The starting design is a 64-residue helical minibinder that lays its third helix, part of its first and a loop against the target, the protein component of ribonuclease P from an unclassified Nitrospirota bacterium.

Target sequence: MKDIWIRSTWEYKKIYREGIKETGKRVIIYADQHEGEQSRFGIAVTRRIGKAVVRNRIKRVLREIIRKNLNHFQGGFNTAVVARVKIISSSFQEIENELLDLLKKSLGPKDP

Starting binder sequence: MTEKELEKLFPLNGLSGEPEDDVKKYEEFLKKFGLSEEEVKRFVKKFREREEEIFSIVRKAADE

This is the structural model for those sequences.
């Protein structure tokens, strides 16, 4: 569980081209199933969100939510999370609830 | 080591929303890895192209 972050542009491209898109008010996710066991996550925050300070804060919030909830989802997916403008005026809890709902639709928790 | 494998070692922690910022960090990373000046230029150009393509997609999605 030490390295759950997508780091290469090649991985991001694959996810955006081949992944299943789920759209929320505050975020969009693209989830792409792969044969490995480790789920990994990427975050994208465009310039429309704001200046660098704002974008970095949003990235930090999203990373925190993902880390906090990692145990809810089994491996086999690479997921990119794209921030939408409404996220700026949203609380941590609103963002968390929406992101978890979208992830549940795409990845689905597996029973033990 | 291929360019693809090398990029996976790059400590990019989420896309910055500014391709040029990510490109600067990638260039500094490559210089530490001991590549020739020609290799650094080539990899940086290709990385920039990939990032620009990605953000074109991301912007369209975010606007919808």
């Amino acid at each position: 569980m030490k390295d759950i972050w997508i780091r290469s542009t090649w991985e991001y491209k694959k996810i955006y081209r081949e992944g299943i898109k789920e759209t929320g008010k505050r975020v969009i996710i693209y989830a792409d199933q792969h044969e490995g066991e480790q789920s990994r996550f990427g975050i994208a925050v465009t310039r429309r969100i704001g200046k660098a300070v704002v974008r970095n804060r949003i990235k930090r919030v999203l990373r925190e939510i993902i880390r906090k909830n990692l145990n809810h989802f089994q491996g086999g997916f690479n997921t990119a999370v794209v921030a939408r403008v409404k996220i700026i005026s949203s609380s941590f809890q609103e963002i968390e609830n929406e992101l978890l709902d979208l992830l549940k639709k795409s990845l689905g928790p597996k029973d033990p | 080591m291929t360019e693809k494998e090398l990029e996976k070692l790059f400590p990019l922690n989420g896309l910055s929303g500014e391709p040029e910022d990510d490109v600067k960090k990638y260039e500094e990373f490559l210089k530490k890895f001991g590549l020739s000046e020609e290799e650094v230029k080539r990899f940086v150009k290709k990385f920039r192209e990939r990032e620009e393509e990605i953000f074109s997609i991301v912007r369209k999605a975010a606007d919808e």

On the binder's third helix, Phe47, Arg50, Ile54, Ile57 and Val58 line the target helix that runs through Thr9, Trp10, Lys13 and Tyr16. From the first helix, Glu7 hydrogen-bonds to the target's Thr9 and Trp10. In the loop, Leu15 pairs its backbone with the target strand at Ile43. Around the rim, the binder's Glu18, Glu53, Asp63 and Glu64 form salt bridges with the target's Arg47, Lys13, Arg48 and Lys21, respectively. All the structures and binding outcomes here are computed, not measured. Each mutant is made from, and compared with, the best design so far, which I call the template.

The first mutant carries I54L and I57V, and per the model it probably leaves affinity about the same. Leu54 keeps the isoleucine's contacts with the target's Thr9, Lys13 and Tyr16 and adds Tyr12, while the smaller Val57 still reaches Tyr16. The binder's Arg50 and Val58 each give up some packing, so gains and losses may cancel. The template stays.

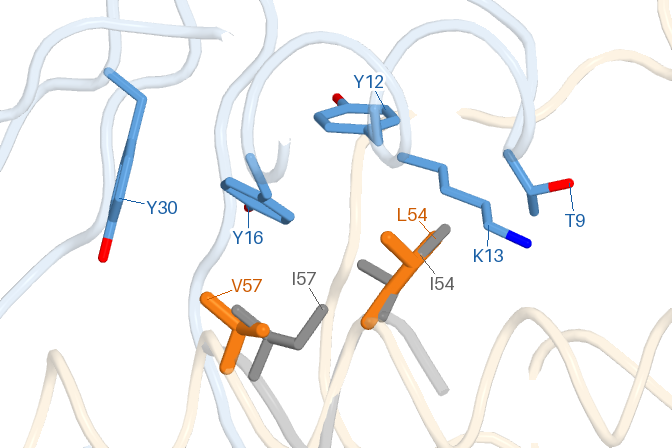
I54L and I57V beside the target's Thr9, Tyr12, Lys13 and Tyr16, with old side chains in gray, new ones in orange and target residues in blue. Only one of the repeated predictions is pictured each time, with dashes for its possible hydrogen bonds; the description keeps to bonds found in a majority of the models.

The predicted effect of R50L on binding is negative. In the template, Arg50 hydrogen-bonds to the target's Thr9 and lies against Trp10 and Lys13; with leucine, the model cannot place the binder reliably. Leucine is shorter and has no side-chain donor, so the arginine's reach and polar tip probably both matter. The swap is dropped.

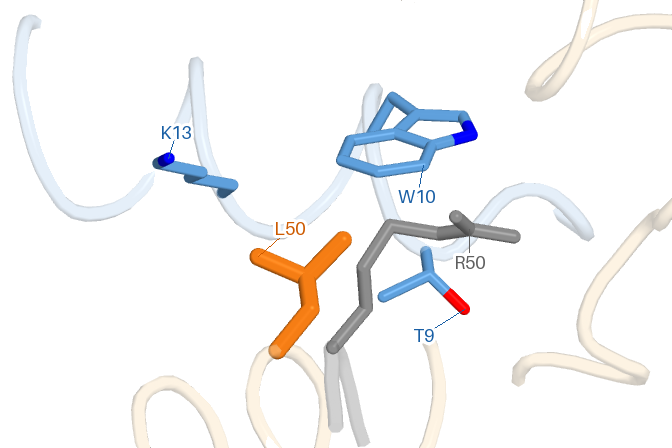
R50L with the target's Thr9, Trp10 and Lys13.

Our model estimates that E51L with I54L boosts binding. Glu51 only grazes the target's Thr9, whereas Leu51 settles against it, and Leu54 again adds Tyr12. The binder's loop engages too, with Pro11 meeting the target's Arg7 and Leu12 pairing backbones with it. A leucine plausibly suits the threonine's methyl group better than a carboxylate does. Since I54L was in a neutral pair earlier, I suspect E51L, but neither is tested alone. Both swaps enter the template.

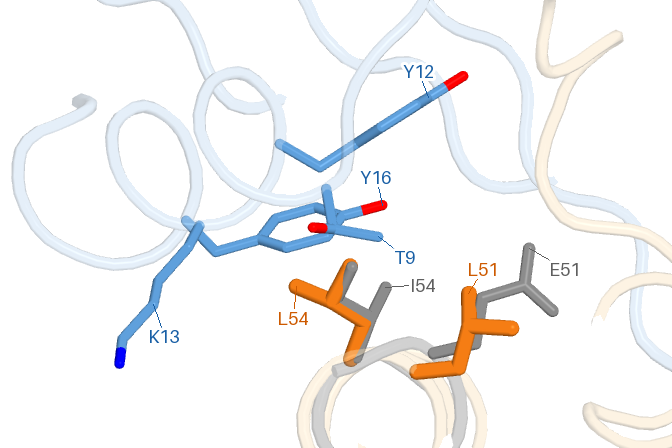
I54L and E51L against the target's Thr9, Tyr12, Lys13 and Tyr16.

Per the model, A61K probably lowers affinity. Ala61 sits just at the edge of contact with the target's Ile28, Tyr30 and Arg84. The lysine reaches Tyr30, but the binder's Pro11 loses the target's Arg7, and its Ser16 loses Arg55 and Lys59. A long, positive side chain near this basic surface may nudge the whole binder out of position. Alanine stays.

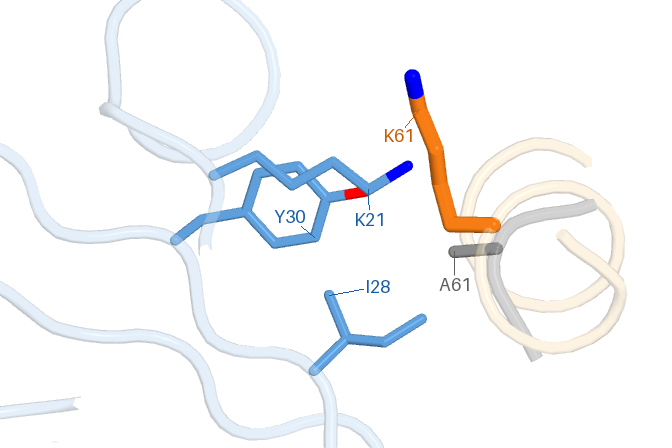
A61K near the target's Lys21, Ile28 and Tyr30.

For L54A with E64K, the predicted effect on binding is strongly negative, and no dependable complex emerges. Leu54 had filled the space among the target's Thr9, Tyr12, Lys13 and Tyr16, which a methyl group is unlikely to do. Glu64 had formed a salt bridge with the target's Lys21, where a lysine would face its own charge. Either could account for the loss, and neither is kept.

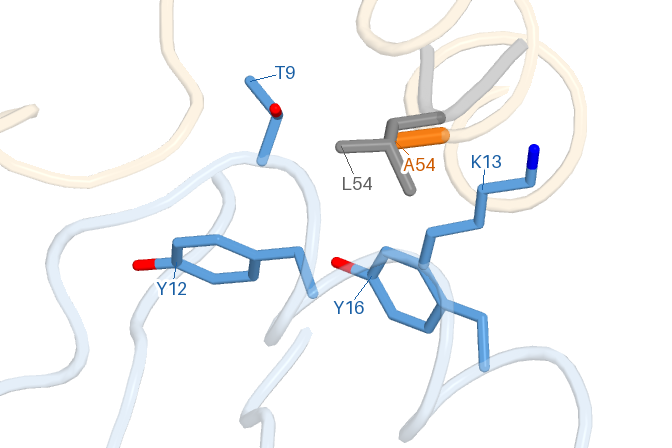
L54A with the target's Thr9, Tyr12, Lys13 and Tyr16.

Our model estimates that L12V diminishes binding. The binder's Leu12 pairs backbones with the target's Arg7 and nestles against Arg7, Ser8 and Thr9. Valine preserves the pairing but loses the packing, and the binder's Ser16 lets go of the target's Arg55. A shorter side chain, branched next to the backbone, probably cannot cover this stretch, so leucine remains.

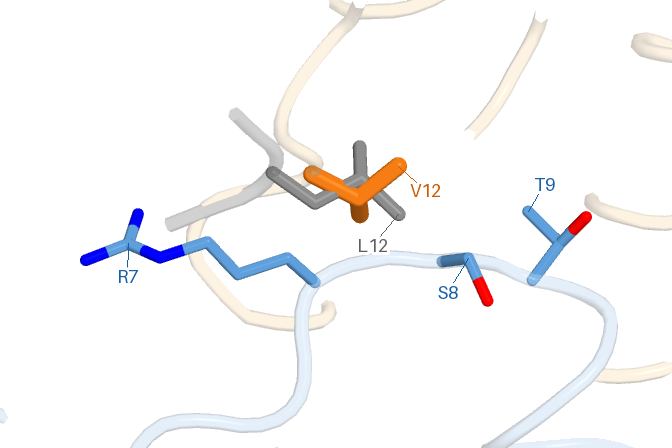
L12V alongside the target's Arg7, Ser8 and Thr9.

S16D, per the model, probably makes little difference to affinity. The binder's Ser16 hydrogen-bonds to the target's Arg55 and touches Lys59, and aspartate forms salt bridges with both. That looks attractive, but exposed ion pairs often gain little over contact with water, and the binder's Leu12 and Asp63 each lose some packing. The template keeps its serine.

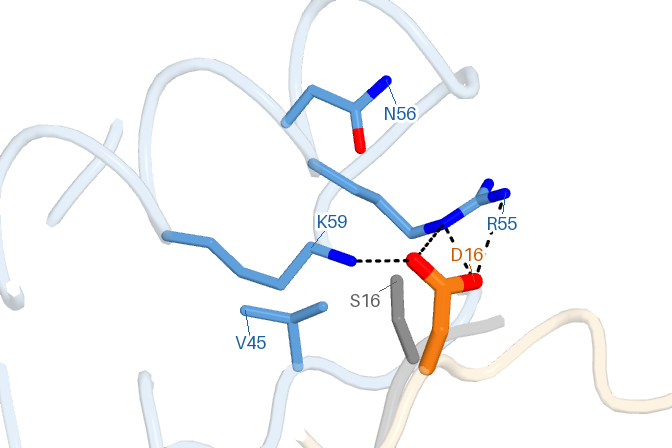
S16D among the target's Val45, Arg55, Asn56 and Lys59.

The predicted effect of F29M with E53W is positive. Position 29, on the binder's second helix, has no lasting contact with the target as either residue. At 53, the salt bridge to the target's Lys13 gives way to a tryptophan lying against Lys13 and Tyr16. An indole can cover both the lysine's aliphatic stem and the tyrosine ring, which makes it the likelier contributor, though the methionine could act through the fold. Both are carried forward.

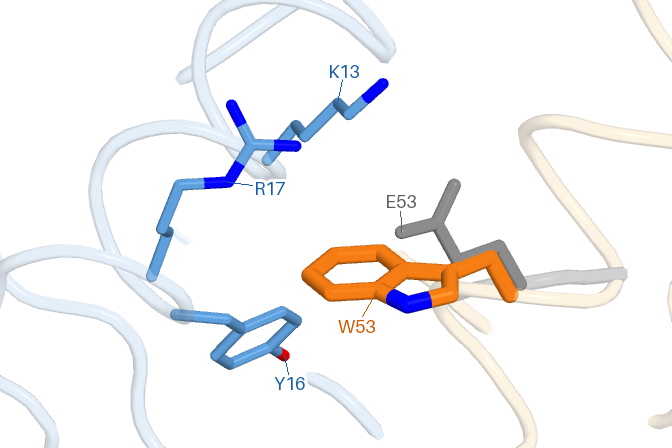
E53W with the target's Lys13, Tyr16 and Arg17.

Our model estimates that K4R with E7K sharply diminishes binding, leaving the binder's placement uncertain. In the template, Lys4 rests on the target's Trp10, and Glu7 hydrogen-bonds to Trp10 and to both the side chain and backbone of Thr9. Lysine cannot accept hydrogen bonds as a carboxylate does, so E7K is the more obvious suspect, but the swaps are not separated. Both are discarded.

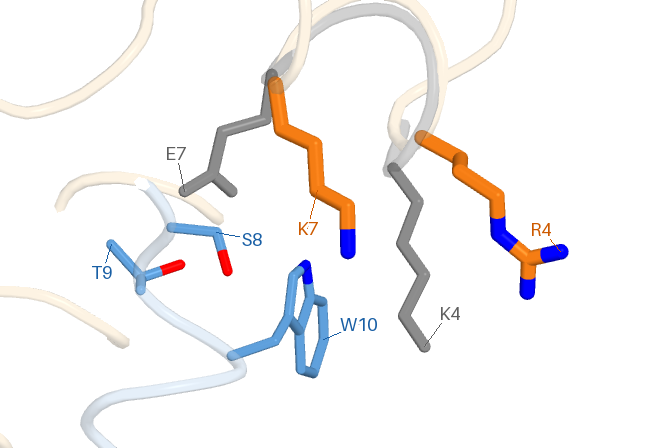
E7K and K4R by the target's Ser8, Thr9 and Trp10.

Per the model, L15Y with R50W probably lowers affinity a great deal, and the complex cannot be modelled with confidence. Leu15 had tucked against the target's Tyr12, Tyr16 and Ala44, with its backbone bonded to Ile43 and Val45. Tyrosine may be too large for that recess, while tryptophan removes the arginine whose replacement was already costly. The template is unchanged.

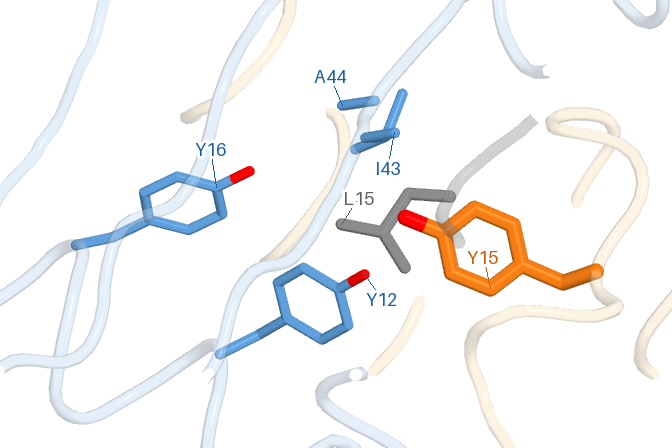
L15Y, laid onto the earlier design's pose, with the target's Tyr12, Tyr16, Ile43 and Ala44.

The predicted effect of R42K is neutral. Neither side chain makes a persistent contact with the target from this spot on the binder's third helix, and the charge is conserved, so little change is what one would expect. Arginine stays.

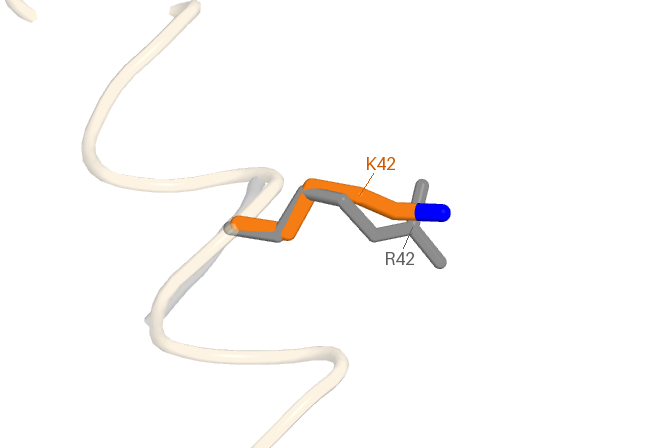
R42K, with no target residue close enough to be drawn.

Our model estimates that S16Q leaves binding about where it is. In the current template, Ser16 hydrogen-bonds to the target's Arg55 and Val45 backbone and touches Lys59. Glutamine only leans on Val45, but the binder's Asn13 trades a hydrogen bond to the target's Arg7 for bonds to Lys59 and Arg63. Taken with the aspartate, this suggests that the loop has several roughly equivalent ways to meet this basic patch. The swap is not kept.

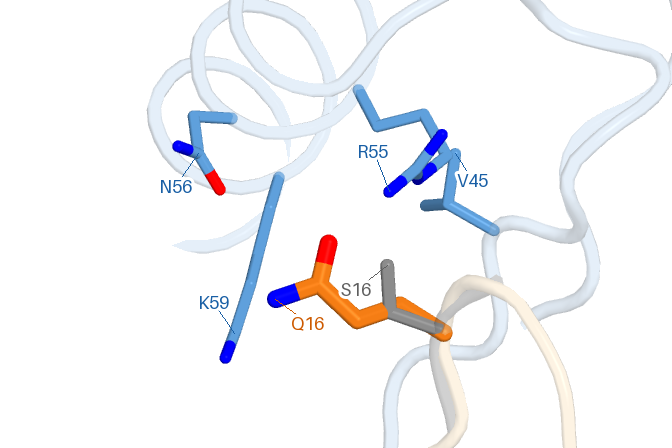
S16Q near the target's Val45, Arg55, Asn56 and Lys59.

Per the model, L15E with D21E probably weakens affinity. The binder's residue 21 stays clear of the target either way. Glu15 forms salt bridges with the target's Arg55 and Lys59, but gives up the leucine's hydrophobic contacts and its backbone bonds to Ile43 and Val45. The binder's Leu12 and Asn13 also lose hydrogen bonds to the target's Arg7. The likely reading is that new ion pairs do not pay for unseating the loop, although L15E is not tested alone. Both swaps are dropped.

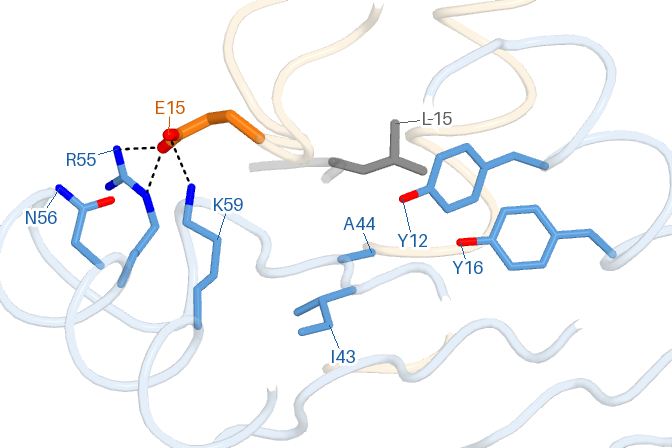
L15E with the target's Tyr12, Tyr16, Ile43, Ala44, Arg55 and Lys59.

The predicted effect of E3D on binding is positive. Neither acid holds a contact with the target. Nearby, the binder's Glu7 exchanges its hydrogen bond to the target's Trp10 for a packing contact and slips off Ser8, which hardly explains the gain. Aspartate might alter how the first helix begins, but that is a guess. This mutant becomes the template.

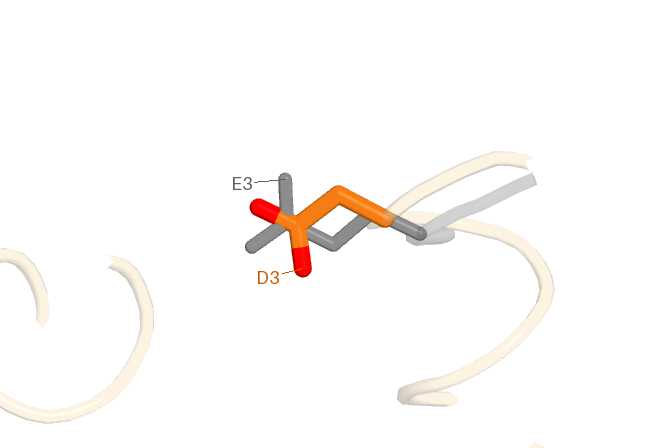
E3D, with no target residue near enough to show.

Our model estimates that L12P with R50K greatly diminishes binding, and it finds no trustworthy docking. The binder's Leu12 had bonded through its backbone to the target's Arg7 and touched Arg7, Ser8, Thr9 and Tyr12. Proline has no amide hydrogen to donate and constrains the loop. Lysine keeps the charge at 50 but may not reproduce the arginine's hydrogen bond to the target's Thr9. The blame cannot be divided, and neither swap is kept.

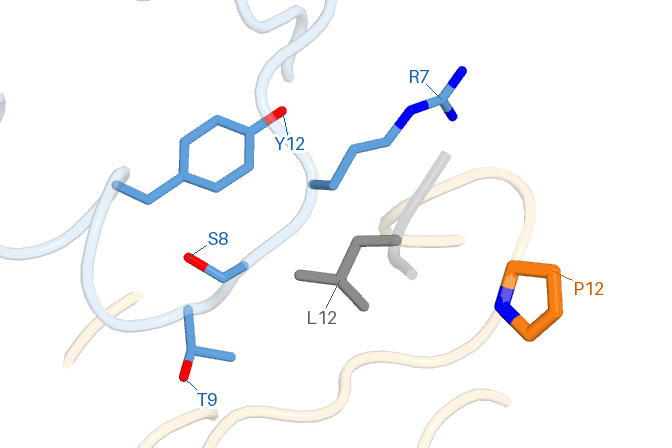
L12P, laid onto the earlier design's pose, beside the target's Arg7, Ser8, Thr9 and Tyr12.

Per the model, F47E with D63N probably lowers affinity severely, again without a reliable complex. The binder's Phe47 had rested against the target's Thr9, and glutamate puts a charge in that hydrophobic position, possibly disturbing the binder's own core as well. Asparagine at 63 removes the charge behind the salt bridge to the target's Arg48. Either or both could be responsible, and the template stands.

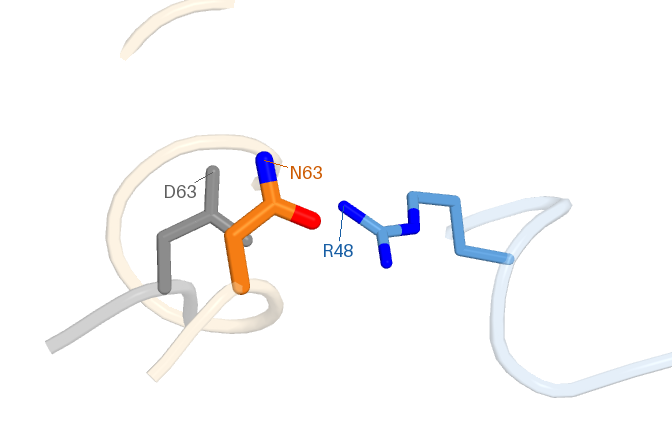
D63N with the target's Arg48.

The best design overall is the E3D mutant, which also carries F29M, E51L, E53W and I54L. It is predicted to bind far better than the starting design, with a confidently modelled interface.

Final binder sequence: MTDKELEKLFPLNGLSGEPEDDVKKYEEMLKKFGLSEEEVKRFVKKFRERLEWLFSIVRKAADE

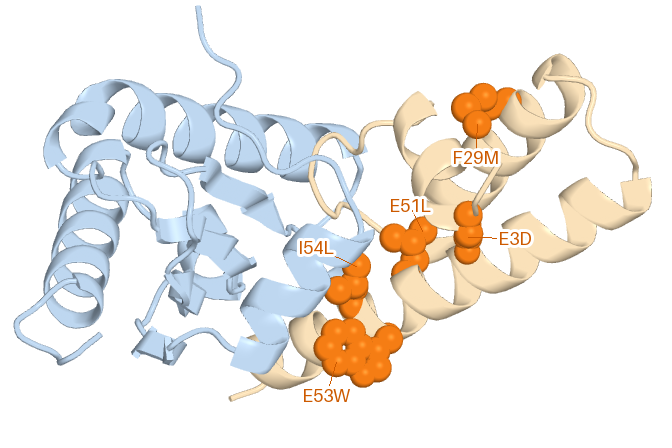
The whole final complex, with the target in pale blue, the binder in pale orange and the side chains that differ from the start as orange spheres.

What the predictions favor against this target is hydrophobic cover for its helix from Thr9 to Tyr16. On the binder, that means Phe47 and Leu51 at Thr9, a leucine-sized residue at 54, tryptophan at 53 over Lys13 and Tyr16, and Ile57 and Val58 continuing along Tyr16. Two polar anchors on the binder, Glu7 and Arg50, hydrogen-bond to the target's Thr9 and are best left in place. In the binder's loop, the predictions favor leucines at 12 and 15, with the backbone free to pair with the target's Arg7, Ile43 and Val45, while position 16 tolerates serine, aspartate or glutamine. The binder's tail does best as it began, with a small residue at 61 and acids at 63 and 64 facing the target's Arg48 and Lys21.

The changes to avoid, several of them seen only in paired swaps, are shrinking or charging the hydrophobic anchors, putting proline or a bulky ring in place of the loop leucines, and introducing lysine at binder positions 7, 61 or 64. Basic as this target is, the predictions give no reward for extra salt bridges that come at the expense of close packing and backbone pairing.